The target is a DUF3892 domain-containing protein from Alphaproteobacteria.

Target sequence: MTELTVTCHTPDNLDADRRMQGIGGMNGFQRWYHPIDNVIANIESGFHSYYVGQGLLRVRVLVKVNATSGRKYITTDPDGHRNNNLLSLPHCP

Starting minibinder sequence: NLPKEVREALEFLLEFASNSPEQLGNWIADAAEKIKDPKVKELFEALAEYLKKGVDEKYGERVLEVAEKAYGKEAREKVKKVLEVVKKHAQ

Backbone model:
Amino acid sequence: MTELTVTCHTPDNLDADRRMQGIGGMNGFQRWYHPIDNVIANIESGFHSYYVGQGLLRVRVLVKVNATSGRKYITTDPDGHRNNNLLSLPHCP
Amino acid sequence: NLPKEVREALEFLLEFASNSPEQLGNWIADAAEKIKDPKVKELFEALAEYLKKGVDEKYGERVLEVAEKAYGKEAREKVKKVLEVVKKHAQ
């Protein structure tokens, strides 16, 4: 399992359930970008874990299921009362 | 100089300043529960209260007083700049 720090996202204004096409960041000196379906698969398989922020304020990216649509999406909100920090990140280059 | 935890909180607030102050305050309050250093913990608790009260000026001054008492005037000024950014996004 490799822990990845997320520093950017690509929005999906046409997909209200997911809101994102993918997320990206740096792994050492290597830029990475993962489409959202790959992120979901990586989290669920344990191949990667993704985090936003650093240290004490570091939060894990979670896979959740939209109760209405049944579709999987990613968020940093553990309990429905927090923001999804992914959506506040800058857009990936 | 500021402790690592305080620097991380300030960076968090700057990065996510566009979010509602109450949501930011919830994240800061959760982090405060994990802190053992009483000076760091007191500053986090003051920050969380300021954010949860809707960035009220009285609570903001309290944050600055706590920061200055614990870490000096340079620390106070760094914190003040971050609170200004958060307040601007909240308005």

All structures and effects on binding described here are computed predictions rather than measurements.

The first trial is Ala9Lys, in the binder's first helix. The starting design has no reliable placement on the target, so Ala9 has no assignable partners. Given this replacement, the binder is predicted to bind worse. Its placement stays uncertain, leaving no contacts to explain the loss, and the starting sequence remains the working design.

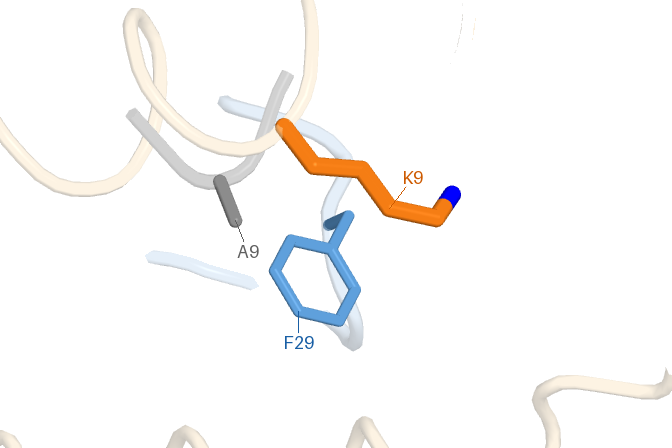
Ala9Lys near target Phe29, with the old side chain gray, the new one orange and the target's residues blue. In every panel, a dashed line is a polar contact in that particular model; only those that persist from model to model count as bonds in the text.

Next come Asp30Glu, in the second helix, and Ile35Val, in the following loop, neither with defined contacts beforehand. What the pair does is reduce predicted binding. The binder still does not settle, and we cannot tell whether the longer acid or the smaller hydrophobe is responsible. Both are dropped.

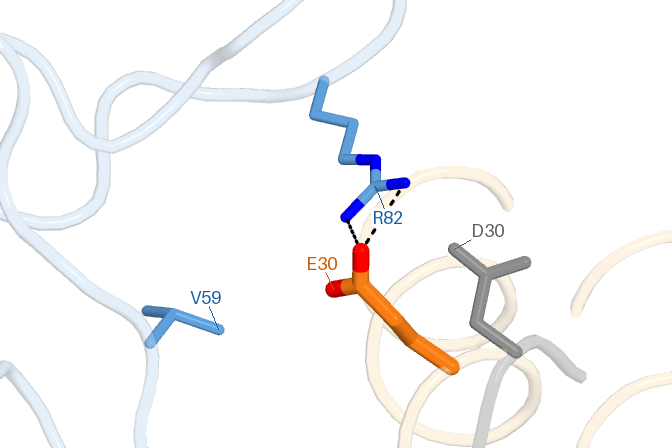
Asp30Glu with target Val59 and Arg82.

Glu11Asp shortens an acid in the first helix, while Phe16Tyr adds a hydroxyl to a ring in the loop after it. Neither original residue has known partners. Together they yield a binder predicted to be about equivalent to the working design. No dependable interface emerges, and neither is kept.

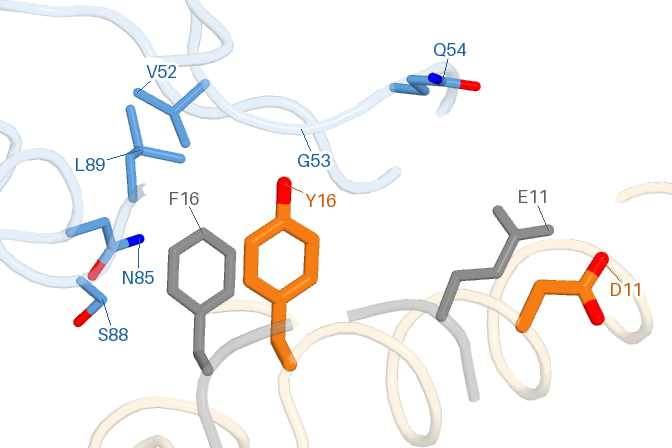
Phe16Tyr and Glu11Asp with target Val52, Gly53, Gln54, Asn85, Ser88 and Leu89.

Phe16Trp puts a larger ring at the same unplaced loop position. The resulting complex is predicted to be about as tight as before. Trp16 does lie against target Leu89, suggesting a hydrophobic surface within reach, but the replacement is not carried forward.

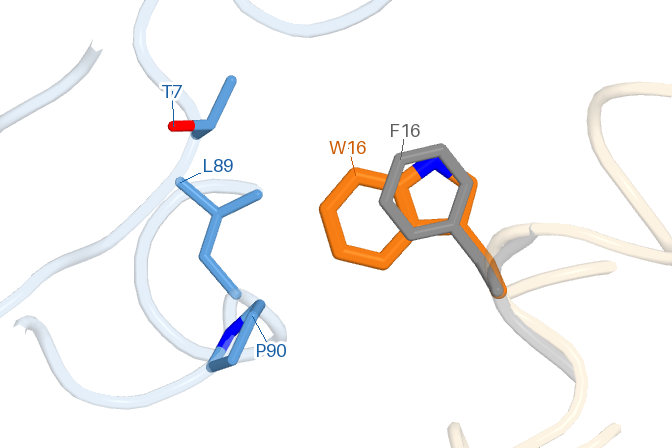
Phe16Trp with target Thr7, Leu89 and Pro90.

Further along that loop, Asn19Tyr exchanges a small amide, also without assigned contacts, for a bulky aromatic. Introduced into the binder, it lowers the predicted affinity. The modelled arrangement is too uncertain to say why, and Asn19 stays.

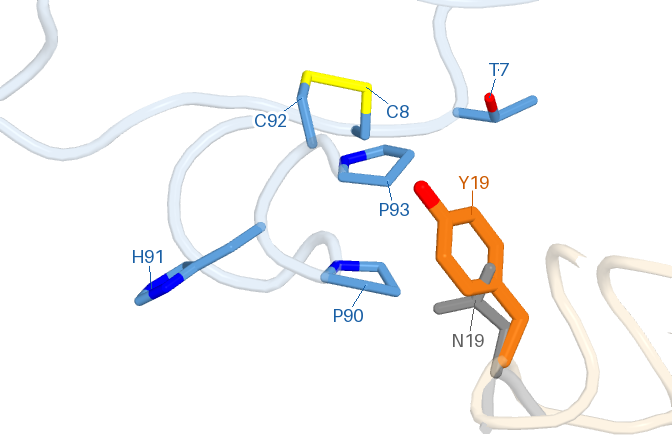
Asn19Tyr with target Thr7, Cys8 and Pro90 through Pro93.

The next change is Glu5Asp, early in the first helix, where the glutamate has no established partner. The predicted effect is a tighter hold on the target. Asp5 rests against target Leu56. Since the charge is unchanged, the shorter side chain may simply fit better beside this target loop. Glu5Asp enters the working design.

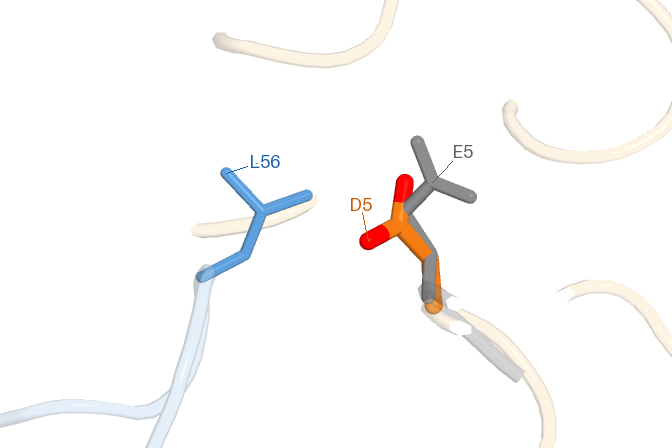
Glu5Asp with target Leu56.

Phe12Arg and Phe16Met are tried together. Binder Phe12, in the first helix, now contacts target Leu57, and Phe16 contacts target Ser88. With both replacements, the binder is expected to bind far worse. It no longer has a well-defined position on the target. Putting a charge against leucine is a plausible cause, though this trial alone cannot separate the two changes. The pair is discarded.

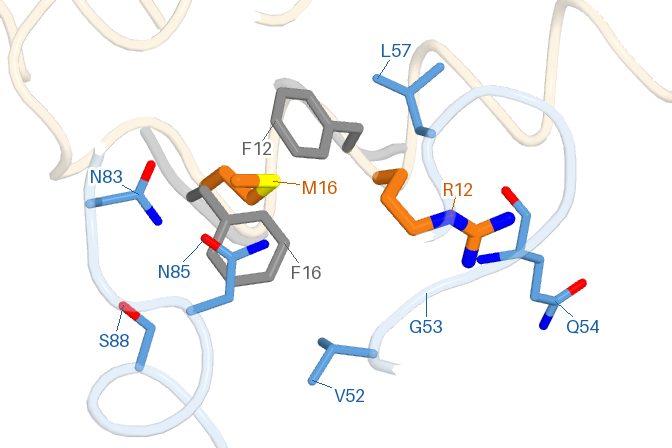
Phe12Arg and Phe16Met with target residues including Gly53, Gln54, Leu57 and Ser88.

Phe16Met is then made alone, replacing the ring that leans on target Ser88. What it does is boost predicted binding by a large margin. Met16 reaches both Ser88 and Leu89, perhaps because a flexible hydrophobic chain follows this surface better than a rigid ring. That points to Phe12Arg as the damaging half of the previous pair. Met16 joins the working design.

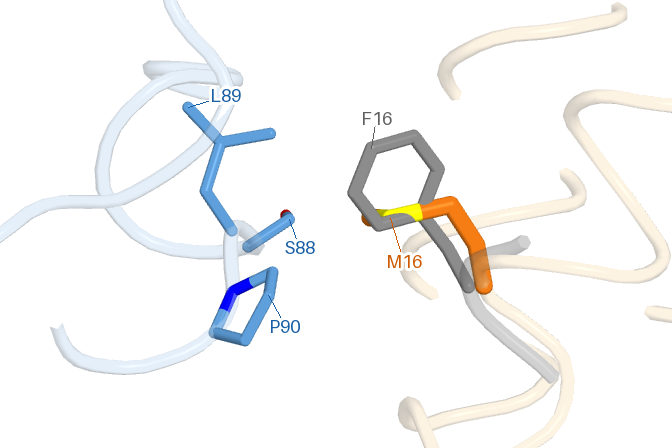
Phe16Met with target Ser88, Leu89 and Pro90.

Glu8Arg reverses a charge in the first helix, where the glutamate only grazes target Gln54 and Gly55. Applied here, it yields a binder predicted to roughly match the working design. Arg8 brushes the same residues just as lightly, so charge seems to matter little at this edge. Glu8 is retained.

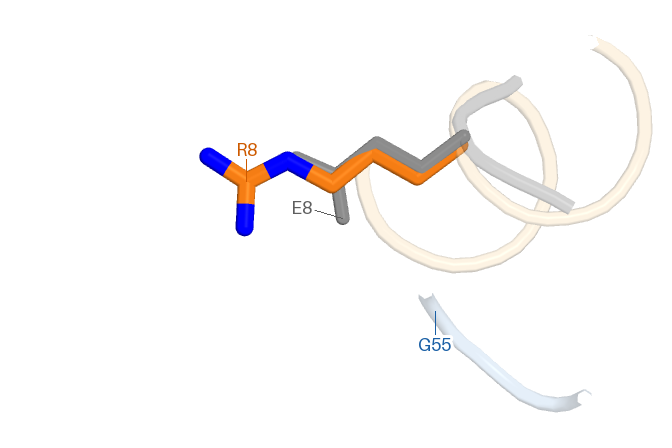
Glu8Arg with target Gly55.

Glu33Lys reverses a charge in the second helix, where Glu33 forms a salt bridge with target Arg82. The complex bearing it is predicted to be looser. Lys33 finds no steady partner, and binder Asp30 stops packing against Arg82 and gains a hydrogen bond to target Asn83. Trading attraction to the arginine for a like charge probably explains the loss, and Glu33 stays.

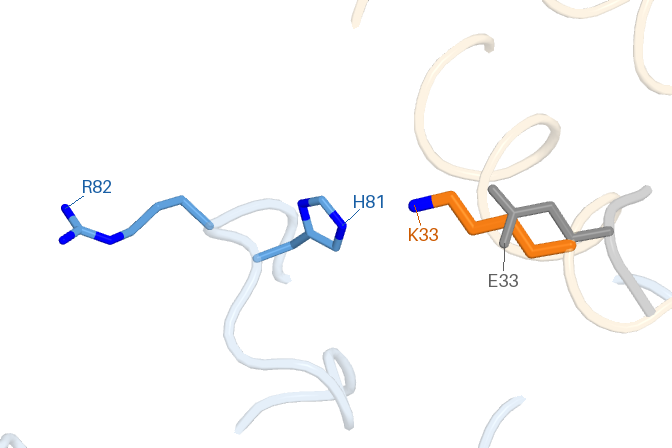
Glu33Lys with target His81 and Arg82.

Phe12Leu replaces a ring that by now spans target Gly53, Gln54 and Leu57. The predicted affinity is severely compromised. Leu12 keeps only Leu57, and binder Ile28 loses its own contact with that leucine. New contacts, from binder Glu8 to target Gln54 and a backbone hydrogen bond from binder Gln23 to target Asn83, do not compensate. Hydrophobicity alone seems insufficient without the ring's broad face, and Phe12 remains.

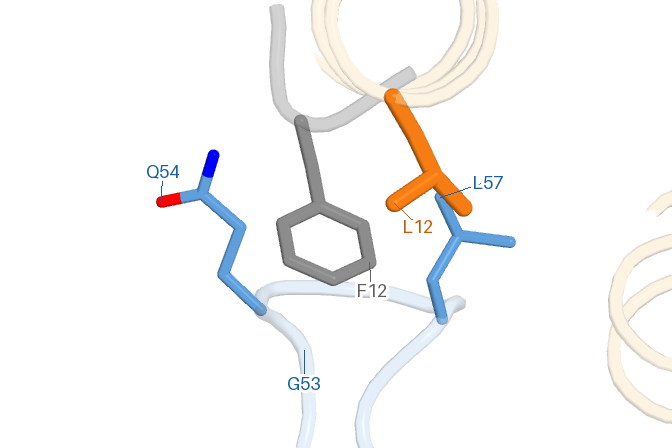
Phe12Leu with target Gly53, Gln54 and Leu57.

Phe12Thr puts a small polar residue in place of that same ring over Gly53, Gln54 and Leu57. The predicted hold is probably looser, though this is less certain. Thr12 touches Gly53 and Leu57 and hydrogen-bonds to the Gln54 backbone. Binder Glu8 and Ala9 pick up target Gln54 and Leu56, respectively, while binder Trp27 loses Gly53. The hydrogen bond may repay some lost packing, as a leucine side chain cannot. The working design is unchanged.

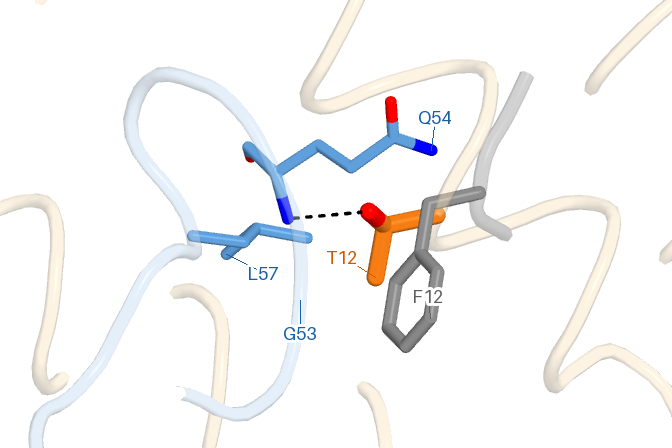
Phe12Thr with target Gly53, Gln54 and Leu57.

In the third helix, Phe44Leu replaces a ring seated against target Leu56 and Leu57. If the binder is given this replacement, it is predicted to bind far worse. It can no longer be placed reliably, which suggests that leucine lacks the reach or area to support the target's leucine pair. Phe44 is kept.

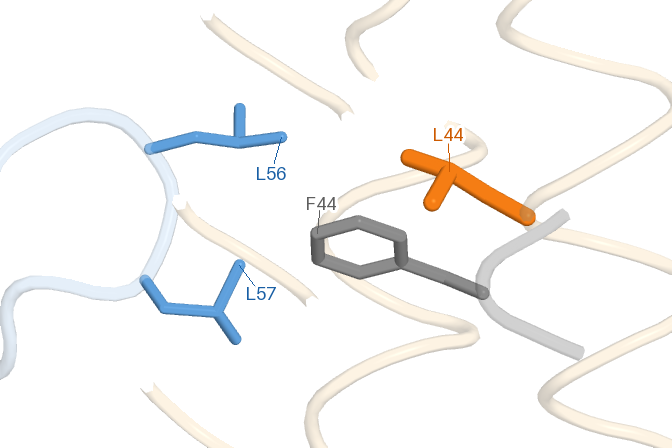
Phe44Leu with target Leu56 and Leu57.

Met16Gln exchanges the side chain lying on target Ser88 and Leu89 for a polar one of similar length. What this does is sharply reduce predicted binding. The binding arrangement again becomes uncertain. An amide is costly to strip of water against a leucine, so methionine's nonpolar character probably matters along with its flexibility. Met16 stays.

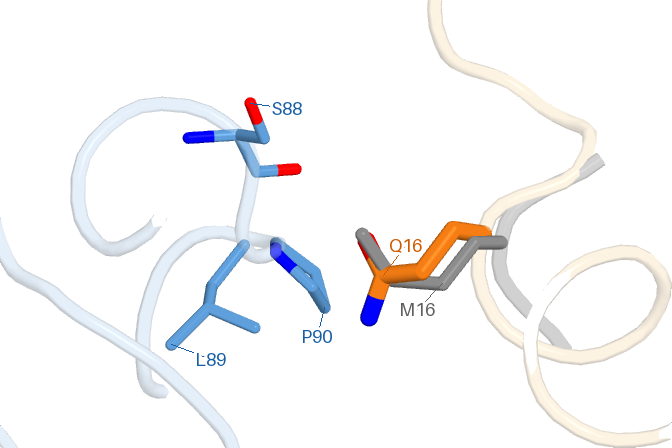
Met16Gln with target Ser88, Leu89 and Pro90.

Asn19Ala and Ile35Pro alter two binder loops. Asn19 hydrogen-bonds to the backbone of target Ser88, and Ile35 contacts target Leu56. Applied together, they yield a far looser predicted binder. Ala19 only skims Ser88. Pro35 still meets Leu56, and binder Ala31 and Lys34 also come to engage it, but binder Phe12 loses target Gly53 and Gln54, and Trp27 loses Gly53. Either the missing hydrogen bond or a shift imposed by proline could be responsible. Neither replacement is kept.

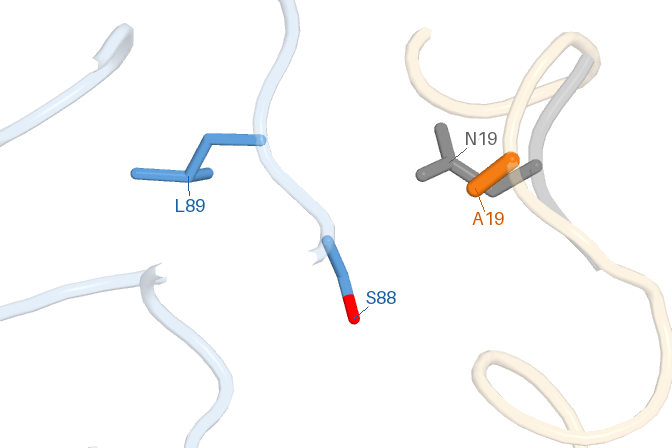
Asn19Ala with target Ser88 and Leu89.

Asn19Ile comes with Gln23Asp. Asn19 has its bond to the Ser88 backbone, while Gln23, in the second helix, makes only glancing contact with target Asn83 and Ser88. The complex bearing both is predicted to be tighter. Ile19 and Asp23 both sit against Ser88, and Asp23 hydrogen-bonds to it. The pair seems to preserve a polar link to the serine while adding packing, though neither can be credited separately. Both enter the working design.

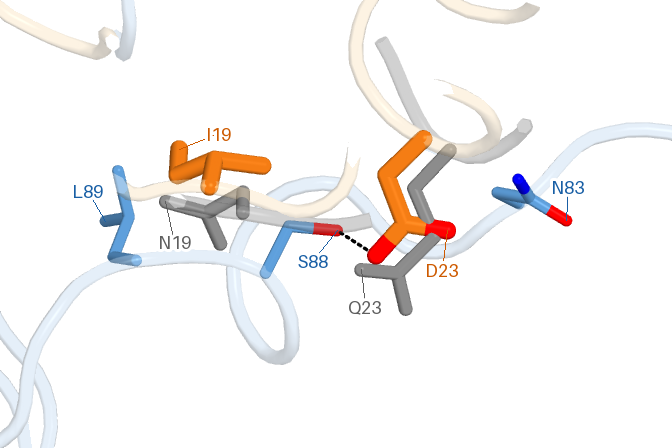
Gln23Asp and Asn19Ile with target Asn83, Ser88 and Leu89.

Phe44Met substitutes a flexible chain for the ring on target Leu56 and Leu57. Introduced into the binder, it gives a lower predicted affinity. Met44 holds Leu56 but loses Leu57. Taken with Phe44Leu, this suggests that covering both leucines takes the width of a ring, and Phe44 remains.

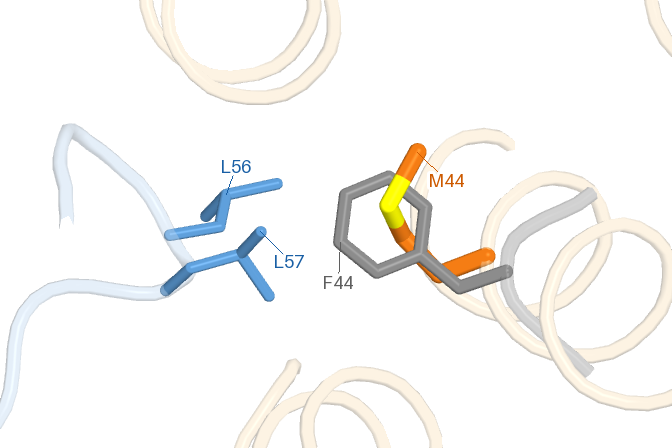
Phe44Met with target Leu56 and Leu57.

Ser18Gly removes a loop side chain that has no consistent contact with the target. The predicted effect is a firmer hold. Gly18 itself hardly meets target Ser88 and Pro90, but binder Asp5 gains contact with target Gly55 and a backbone-to-backbone hydrogen bond with Leu56, and binder Glu8 settles against Gln54. The Glu33 bridge to target Arg82 and the Ile35 contact with Leu56 are lost. Glycine's backbone freedom may let the first helix seat more closely. Gly18 is carried forward.

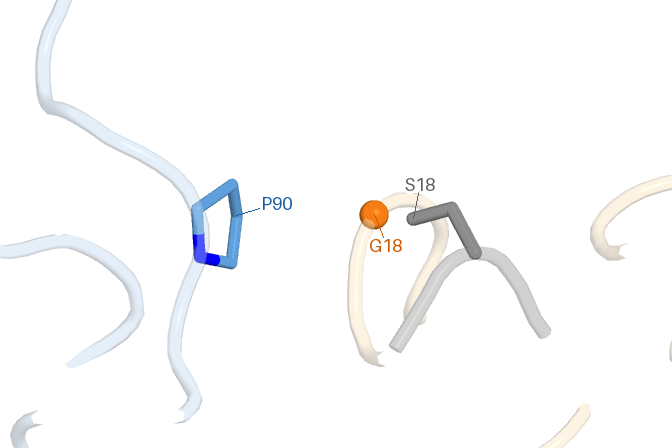
Ser18Gly with target Pro90.

Val40Leu enlarges a third-helix residue that just brushes target Leu56. Given this replacement, the binder is expected to bind far worse. Leu40 touches Leu56 no more firmly, and the preceding rearrangement reverses: Asp5 and Glu8 lose their new contacts, while Glu33 and Ile35 regain their old ones. The extra bulk may disturb the binder's own packing and unseat the first helix. Val40 stays.

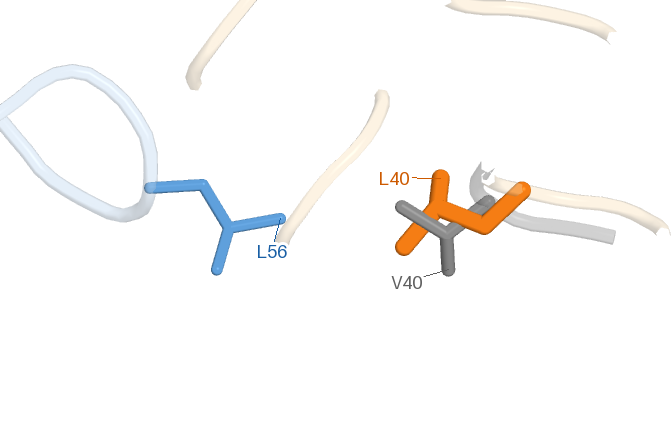
Val40Leu with target Leu56.

The best design overall carries Glu5Asp, Phe16Met, Ser18Gly, Asn19Ile and Gln23Asp. It is predicted to bind far better than the start, with a confidently modelled interface.

Final sequence: NLPKDVREALEFLLEMAGISPEDLGNWIADAAEKIKDPKVKELFEALAEYLKKGVDEKYGERVLEVAEKAYGKEAREKVKKVLEVVKKHAQ

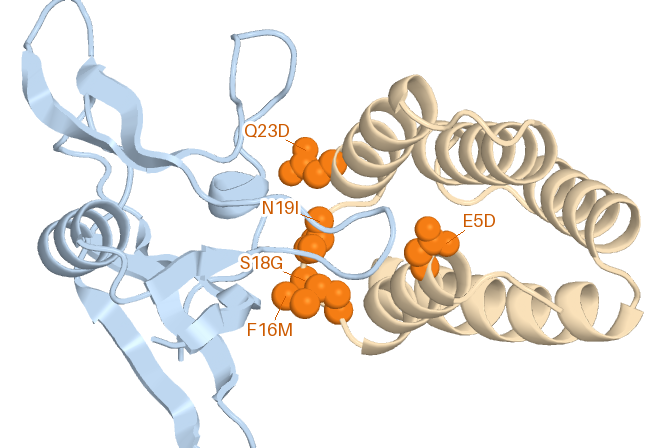
The whole final complex, with the target pale blue, the binder pale orange and the side chains that differ from the start as orange spheres.

Against this target, the predictions favor a hydrophobic cradle for the loop bearing Leu56 and Leu57. Binder Phe12 covers target Gly53, Gln54 and Leu57, Phe44 covers both leucines, and each ring fares better than the alternatives tried, less certainly so against Thr12. Binder Ala9, Leu13, Trp27 and Ile28 also surround Leu57. Trp27, though never varied, looks central: it hydrogen-bonds to the Leu57 backbone and reaches across to target Asn85 and Leu89. At the rim, the shorter Asp is preferred to Glu at binder position 5.

Around target Ser88 to Pro90, the predictions favor a flexible, nonpolar methionine at binder position 16, which ends up against target Thr7 and Pro90, a glycine at 18, and hydrophobic Ile19 paired with hydrogen-bonding Asp23. Facing target Arg82 they favor acidic residues, with binder Asp30 supplying the final salt bridge. They argue against giving up the rings at binder positions 12 and 44, an amide at 16, a positive charge at 33 and extra bulk at 40.